Side-chain swaps in a minibinder against a DUF7668 domain

The target is a DUF7668 domain-containing protein from Bacillota.

Target sequence: MTEQHREQAIETVKNILHVLHEKRYEDLPSCVDEMEFDDTETIRECIQGTLEMNDFDAFDEYGVPCSFQPQYEYHHEVRFYEYSDASGFAVDYELTSGGELTYLCLQLIFLYRDGGLKRIFHTIDPQ

Starting binder: GLTYEERREAYRLFKRYFLRARKNPDAREEILEEFIEELGEYPFPDSAKSKIIEVFVRFVAALQ

In silico complex, binder last:
Amino acid sequence: MTEQHREQAIETVKNILHVLHEKRYEDLPSCVDEMEFDDTETIRECIQGTLEMNDFDAFDEYGVPCSFQPQYEYHHEVRFYEYSDASGFAVDYELTSGGELTYLCLQLIFLYRDGGLKRIFHTIDPQ
Amino acid sequence: GLTYEERREAYRLFKRYFLRARKNPDAREEILEEFIEELGEYPFPDSAKSKIIEVFVRFVAALQ
Repeated sequence: MTEQHREQAIETVKNILHVLHEKRYEDLPSCVDEMEFDDTETIRECIQGTLEMNDFDAFDEYGVPCSFQPQYEYHHEVRFYEYSDASGFAVDYELTSGGELTYLCLQLIFLYRDGGLKRIFHTIDPQ
Repeated sequence: GLTYEERREAYRLFKRYFLRARKNPDAREEILEEFIEELGEYPFPDSAKSKIIEVFVRFVAALQ
């Protein structure tokens, strides 16, 4: 995984967070090359339902400080996990609302391709 | 409200039943009954359970 790959992955996370913050779920496919599972309407329904039942309004933009980050091992940042077969890497980003951890994690998959990355939206789910 | 861990549990329960309801239009009333029964077994406050049920009912009713 190169520095350029890391930068591209972080940029993808930022773009997704912006789309989620604005509740423009129909624009999620434009942030990635492939949606692995659920369609955007299914994602919207599950996410909006759970946000409402917990009185969250919307996810924060990328990099908003988290009240738990200074107190725990894990930081509110993009985490990278390289696959053992060298086919690519996974990315996790813990989602917040109003600076509070929501228990949901954005998970993306990046596969190495000719001179670049194939960017795959995996899920937004609890860890 | 719910604690962080309780929110995780509530989300997993909500998503599992909601996806079933999405895929099974003819069984939505039965799925709602099962959701309410299982949710009732959780040690959540009654006000939180009522909110979760209200949201679930409204989101299932909006399904096409």

All structures and binding outcomes here come from prediction, and none has been measured.

The first candidate, F18S/F59Y, is predicted to bind far worse than the starting design, which remains our reference. In the reference, binder F18 rests on target E45, and binder F59 lies across target E45, Q48, G49 and E52. The candidate has no reliable placement, so its contacts cannot be read. Serine gives up the ring's broad surface and tyrosine's hydroxyl needs extra room; either could be the trouble.

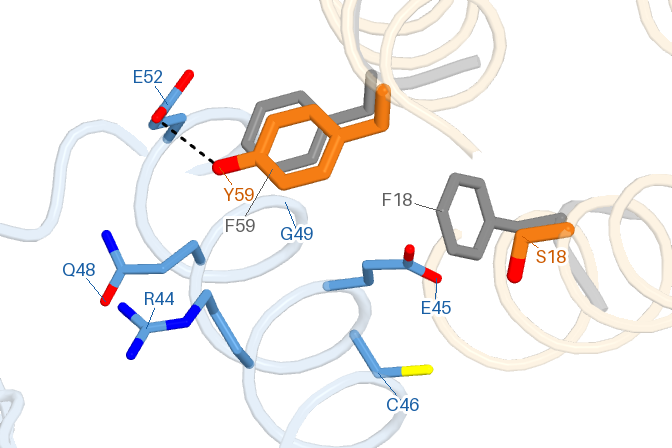
F59Y and F18S near target E45, Q48, G49 and E52, with old side chains gray, new ones orange and target residues blue. Here and below, any dashes link polar atoms that lie close in one sampled model; the discussion ignores those that don't recur across predictions.

K15A/L63R is much less likely to bind, by the model, and is dropped. Binder K15 lies against target C46 and forms a salt bridge with target D125, while binder L63 only grazes target E45. No dependable complex emerges. I suspect the loss of lysine's charge and reach, though the swaps cannot be separated.

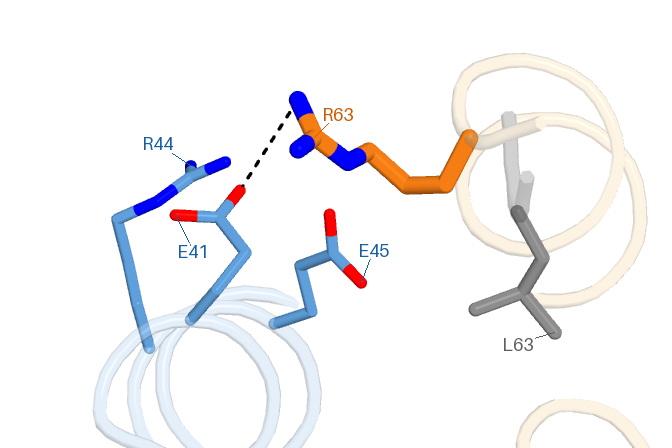
L63R beside target E41, R44 and E45.

With L2W/R7H/F18M, the binder is predicted to bind worse, so the reference stands. Binder H7 hydrogen-bonds to target N54 but lacks the arginine's salt bridge to target E100 and its contact with F56. Binder M18 hardly reaches target E45, suggesting that a flexible chain replaces the ring poorly. Binder W2, like the leucine before it, only skims the target.

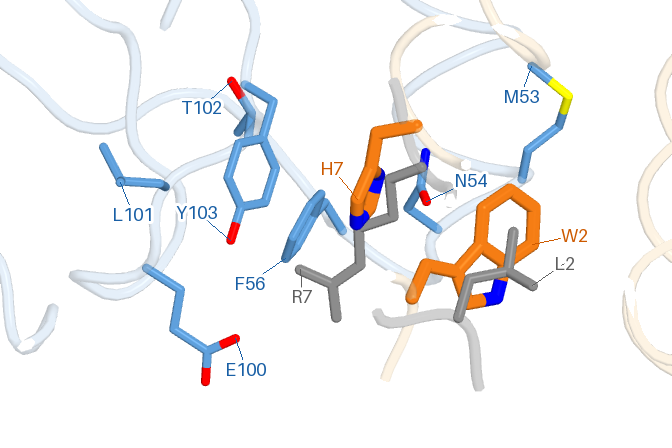
R7H and L2W with target M53, N54, F56, E100 and Y103.

A10W/V55Y is predicted to bind far worse and is set aside. Binder A10 just brushes target M53, and binder V55 fits against target G49, E52 and M53. The model cannot settle on a pose for the candidate. Large rings may simply not fit where the target helix comes so close.

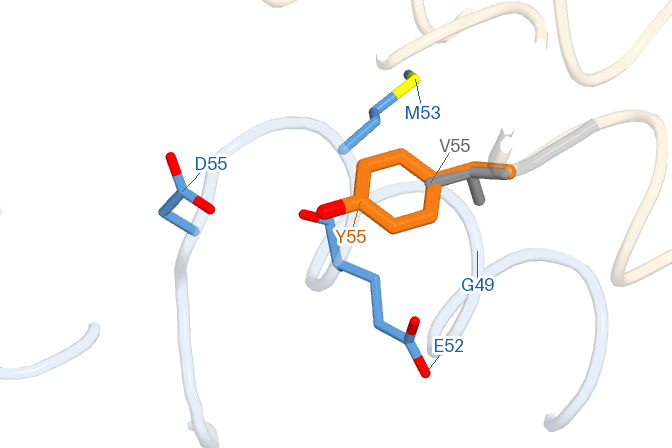
V55Y, laid onto the reference pose, with target G49, E52, M53 and D55.

F18W/F59H is predicted to bind far better and becomes the reference. Binder W18 spreads over target E41 and T42 as well as E45. Binder H59 keeps the phenylalanine's contacts and adds hydrogen bonds to target E45 and E52, as one might expect of a polar ring between carboxylates. Elsewhere, binder K15 gains a salt bridge to target D38, and binder R22 loses its bridge to E45. Both swaps make chemical sense, but neither can take the credit alone.

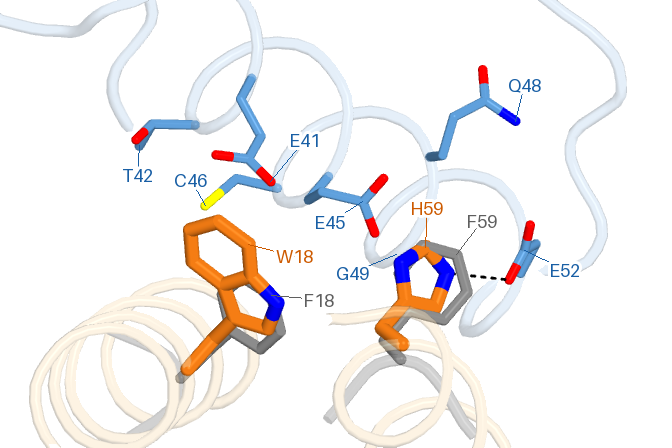
F59H and F18W with target E41, T42, E45, Q48, G49 and E52.

L2Q/H59T leaves the binder much less likely to bind, by the model, and is not kept. No trustworthy pose is found. Since binder L2 hardly meets target N54, the likelier cause is position 59, where threonine is probably too short to span target E45 and E52 as histidine does.

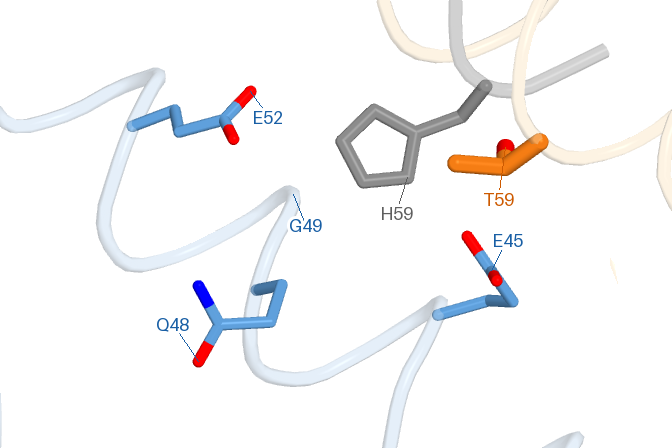
H59T with target E45, Q48, G49 and E52.

R7Q/R12W/K23D is predicted to bind better, and all three swaps enter the reference. Binder Q7 keeps the hydrogen bond to target N54 and the contact with Y103, while giving up the salt bridge to E100, which therefore seems dispensable. Binder W12 lies on target D125 and P126, where arginine made only glancing contact with P126 and Q127. Aromatic rings sit well on proline, so this may be the gain. Binder position 23 makes no lasting target contact either way.

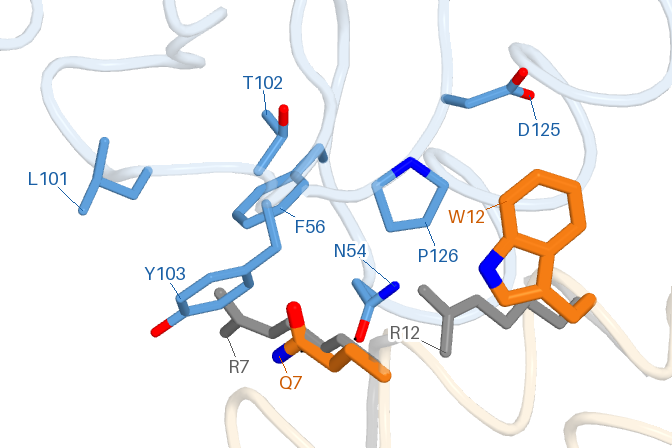
R7Q and R12W with target N54, F56, Y103, D125 and P126.

For W12M/L19A/R22E, the model makes binding far less likely and offers no credible complex, so we keep the reference. There, binder R22 forms salt bridges with target D39 and E41 and a hydrogen bond to T42; glutamate would face those acids with a like charge. The candidate also removes the binder's ring from target P126 and shortens binder L19, which lightly touches target T42.

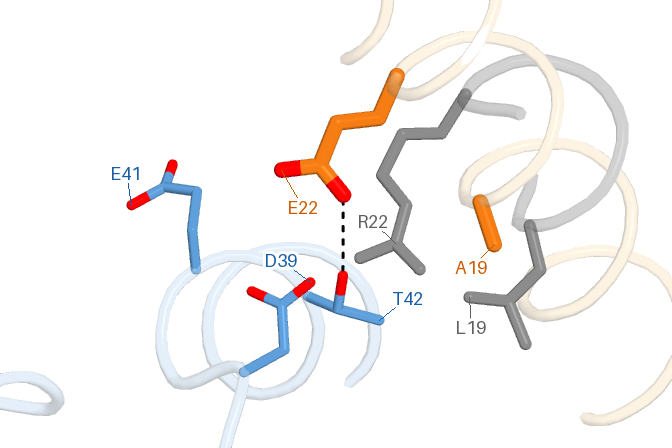
R22E and L19A with target D39, E41 and T42.

K15W/R22Q is predicted to bind far worse and goes no further. Binder W15 still meets target C46 but cannot make the lysine's salt bridges to D38 and D125. Binder Q22 loses those to target D39 and E41 and scarcely reaches T42. Binder Y11 also loses its hydrogen bond to target D125. Neutral side chains appear to serve this acidic patch poorly.

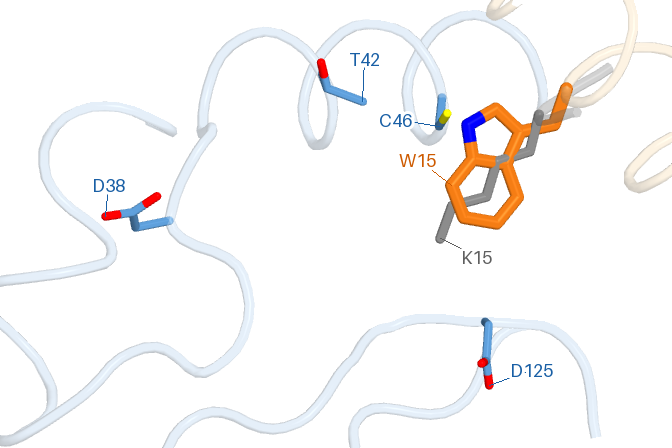
K15W with target D38, T42, C46 and D125.

L32V/I52T is more likely to bind, by the model, and takes over as the reference. Binder position 32, in the second helix, stays clear of the target, and binder T52 touches target M53 as isoleucine did. Binder Y4 gains a hydrogen bond to the backbone of target Q127, while binder Y11 loses its bond to D125 and binder H59 its packing against E45. These contacts do not explain the improvement.

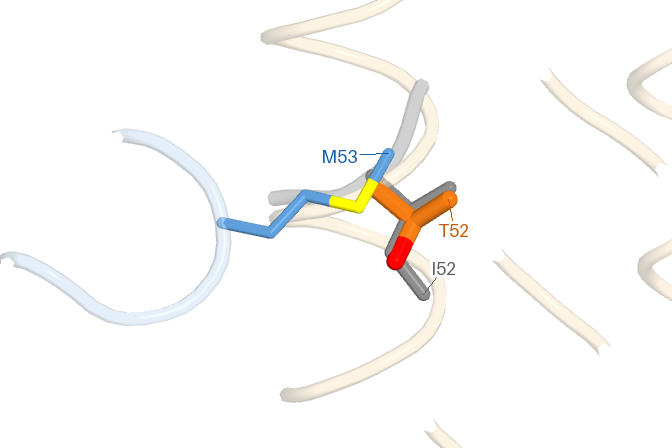
I52T beside target M53.

Y11L/K51Y/V55L is predicted to bind far worse, with no convincing pose, and is discarded. In the reference, binder Y11 nestles among target C46, L104, D125 and P126 and hydrogen-bonds to the backbone of I124, a bond leucine's side chain cannot make. Tyrosine at binder position 51 cannot keep the salt bridge to target D55, and binder L55 may crowd target G49. Any of these could contribute.

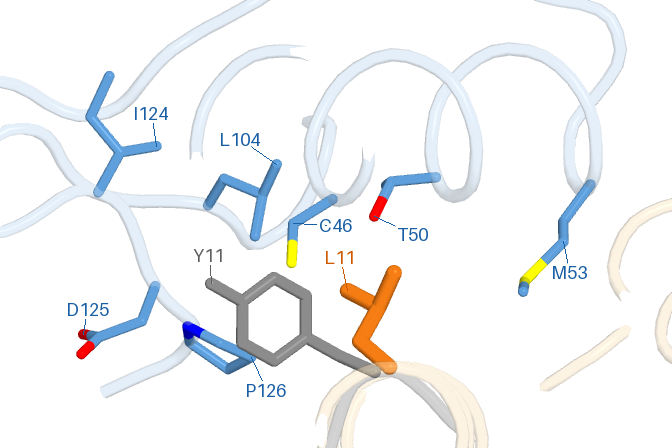
Y11L, laid onto the reference pose, with target C46, L104, I124, D125 and P126.

Q7I/R22K/R58K is predicted to bind about as well as the reference, which stays in place. Binder I7 exchanges the hydrogen bond to target N54 for contact with T50 and M53. Binder K22 keeps the salt bridges to target D39 and E41, though not the bond to T42, and binder K58 keeps the bridge to E52. Charge seems to matter more than which basic residue supplies it, although gains and losses could be cancelling.

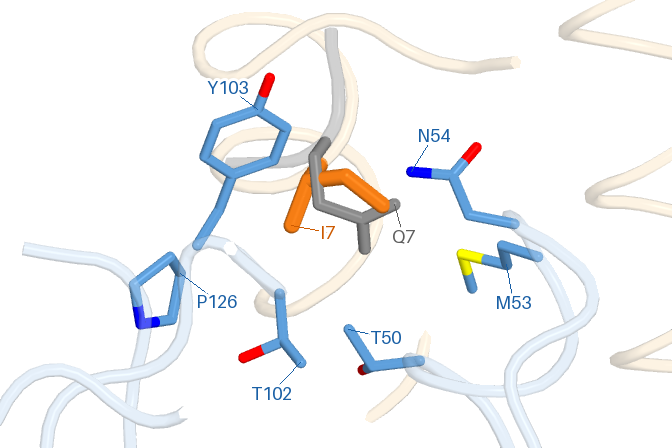
Q7I with target T50, M53, N54 and Y103.

Y4L/R58H is less likely to bind, by the model, and is not adopted. Binder L4 still leans on target Y103 but loses the hydrogen bond to the Q127 backbone. Binder H58, shorter and mostly uncharged, lets go of target E52, and binder Q7 loses its bond to N54. Binder Y11 and K15 both regain polar contacts with target D125, apparently without making up the difference.

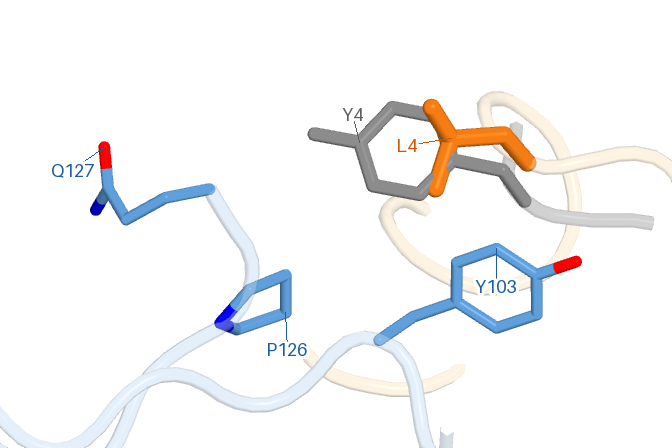
Y4L with target Y103, P126 and Q127.

With Y11F/F14L/R58Y, the design is predicted to bind far worse, and the reference holds. Binder F11 keeps the tyrosine's packing but has no hydroxyl for the backbone of target I124. Binder L14 retains target M53 and loses G49, whose lack of a side chain leaves a flat spot suited to a ring. Binder Y58 forfeits the salt bridge to target E52. The blame cannot be divided among these losses.

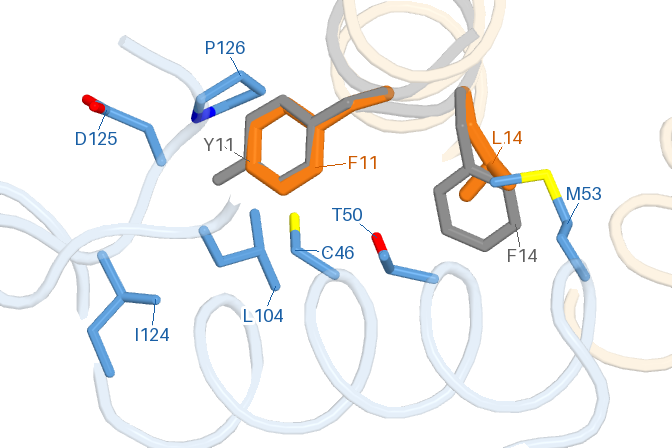
Y11F and F14L with target C46, M53, L104, I124, D125 and P126.

Y4H/L19F is much less likely to bind, by the model, and is left behind. Binder H4 stays against target Y103 without reaching the Q127 backbone, and binder Q7 shifts its hydrogen bond from target N54 to the T102 backbone. Binder F19 touches target T42 just as leucine does. Such modest changes hardly account for so large a drop.

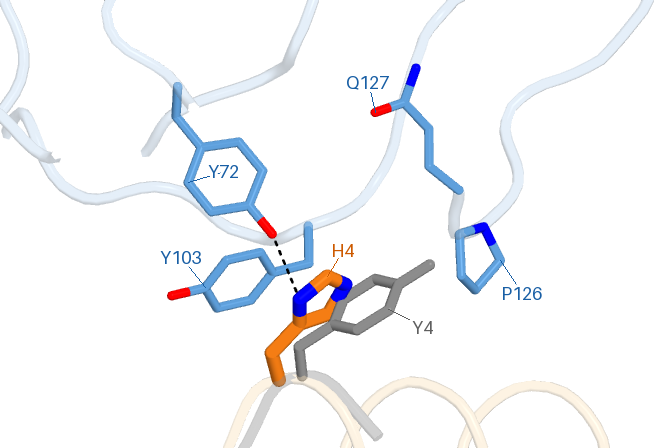
Y4H with target Y72, Y103, P126 and Q127.

Y4H/R22T is predicted to bind worse and is also passed over. Binder H4 again misses the backbone of target Q127. Binder T22, short and neutral, loses target D39, E41 and T42, and binder W18 slips off E41. Every replacement of binder Y4 accompanies a predicted loss, though always alongside another swap.

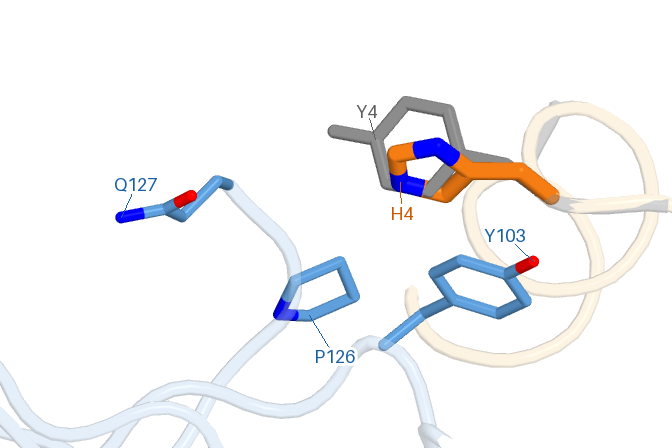
Y4H with target Y103, P126 and Q127.

The best design is thus the reference reached with L32V/I52T, carrying R7Q/R12W/F18W/K23D/L32V/I52T/F59H in all. It is predicted to bind far better than the start, and its modelled interface is confident.

Final binder: GLTYEEQREAYWLFKRYWLRARDNPDAREEIVEEFIEELGEYPFPDSAKSKTIEVFVRHVAALQ

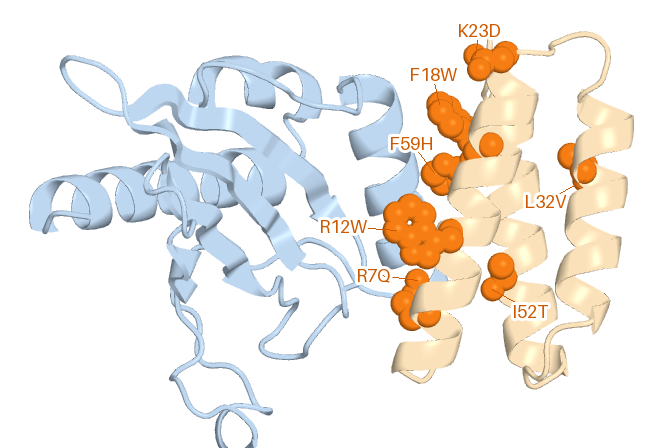
The final complex, with the target pale blue, the binder pale orange and side chains that differ from the start as orange spheres.

The predictions favor a binder that meets this acidic target with aromatic surface and well-placed positive charge, bearing in mind that no swap was tested alone. On the binder's first helix, they favor tyrosines at 4 and 11 to reach the backbone of target Q127 and I124, phenylalanine at 14 over target G49 and M53, and tryptophans at 12 and 18 against target P126 and the E41, T42 and E45 surface. Binder position 7 appears to accept glutamine or isoleucine.

The favored charges are lysine at binder 15 for target D38, arginine or lysine at binder 22 for target D39 and E41, and either at binder 58 for target E52, with binder K51 retained beside target D55. On the third helix, the model also prefers a compact valine at binder 55 and histidine at 59 between target E45 and E52. It argues against neutralizing or reversing those charges, stripping the tyrosine hydroxyls, shrinking the rings at binder 18 and 59, or forcing bulk into binder 10 and 55.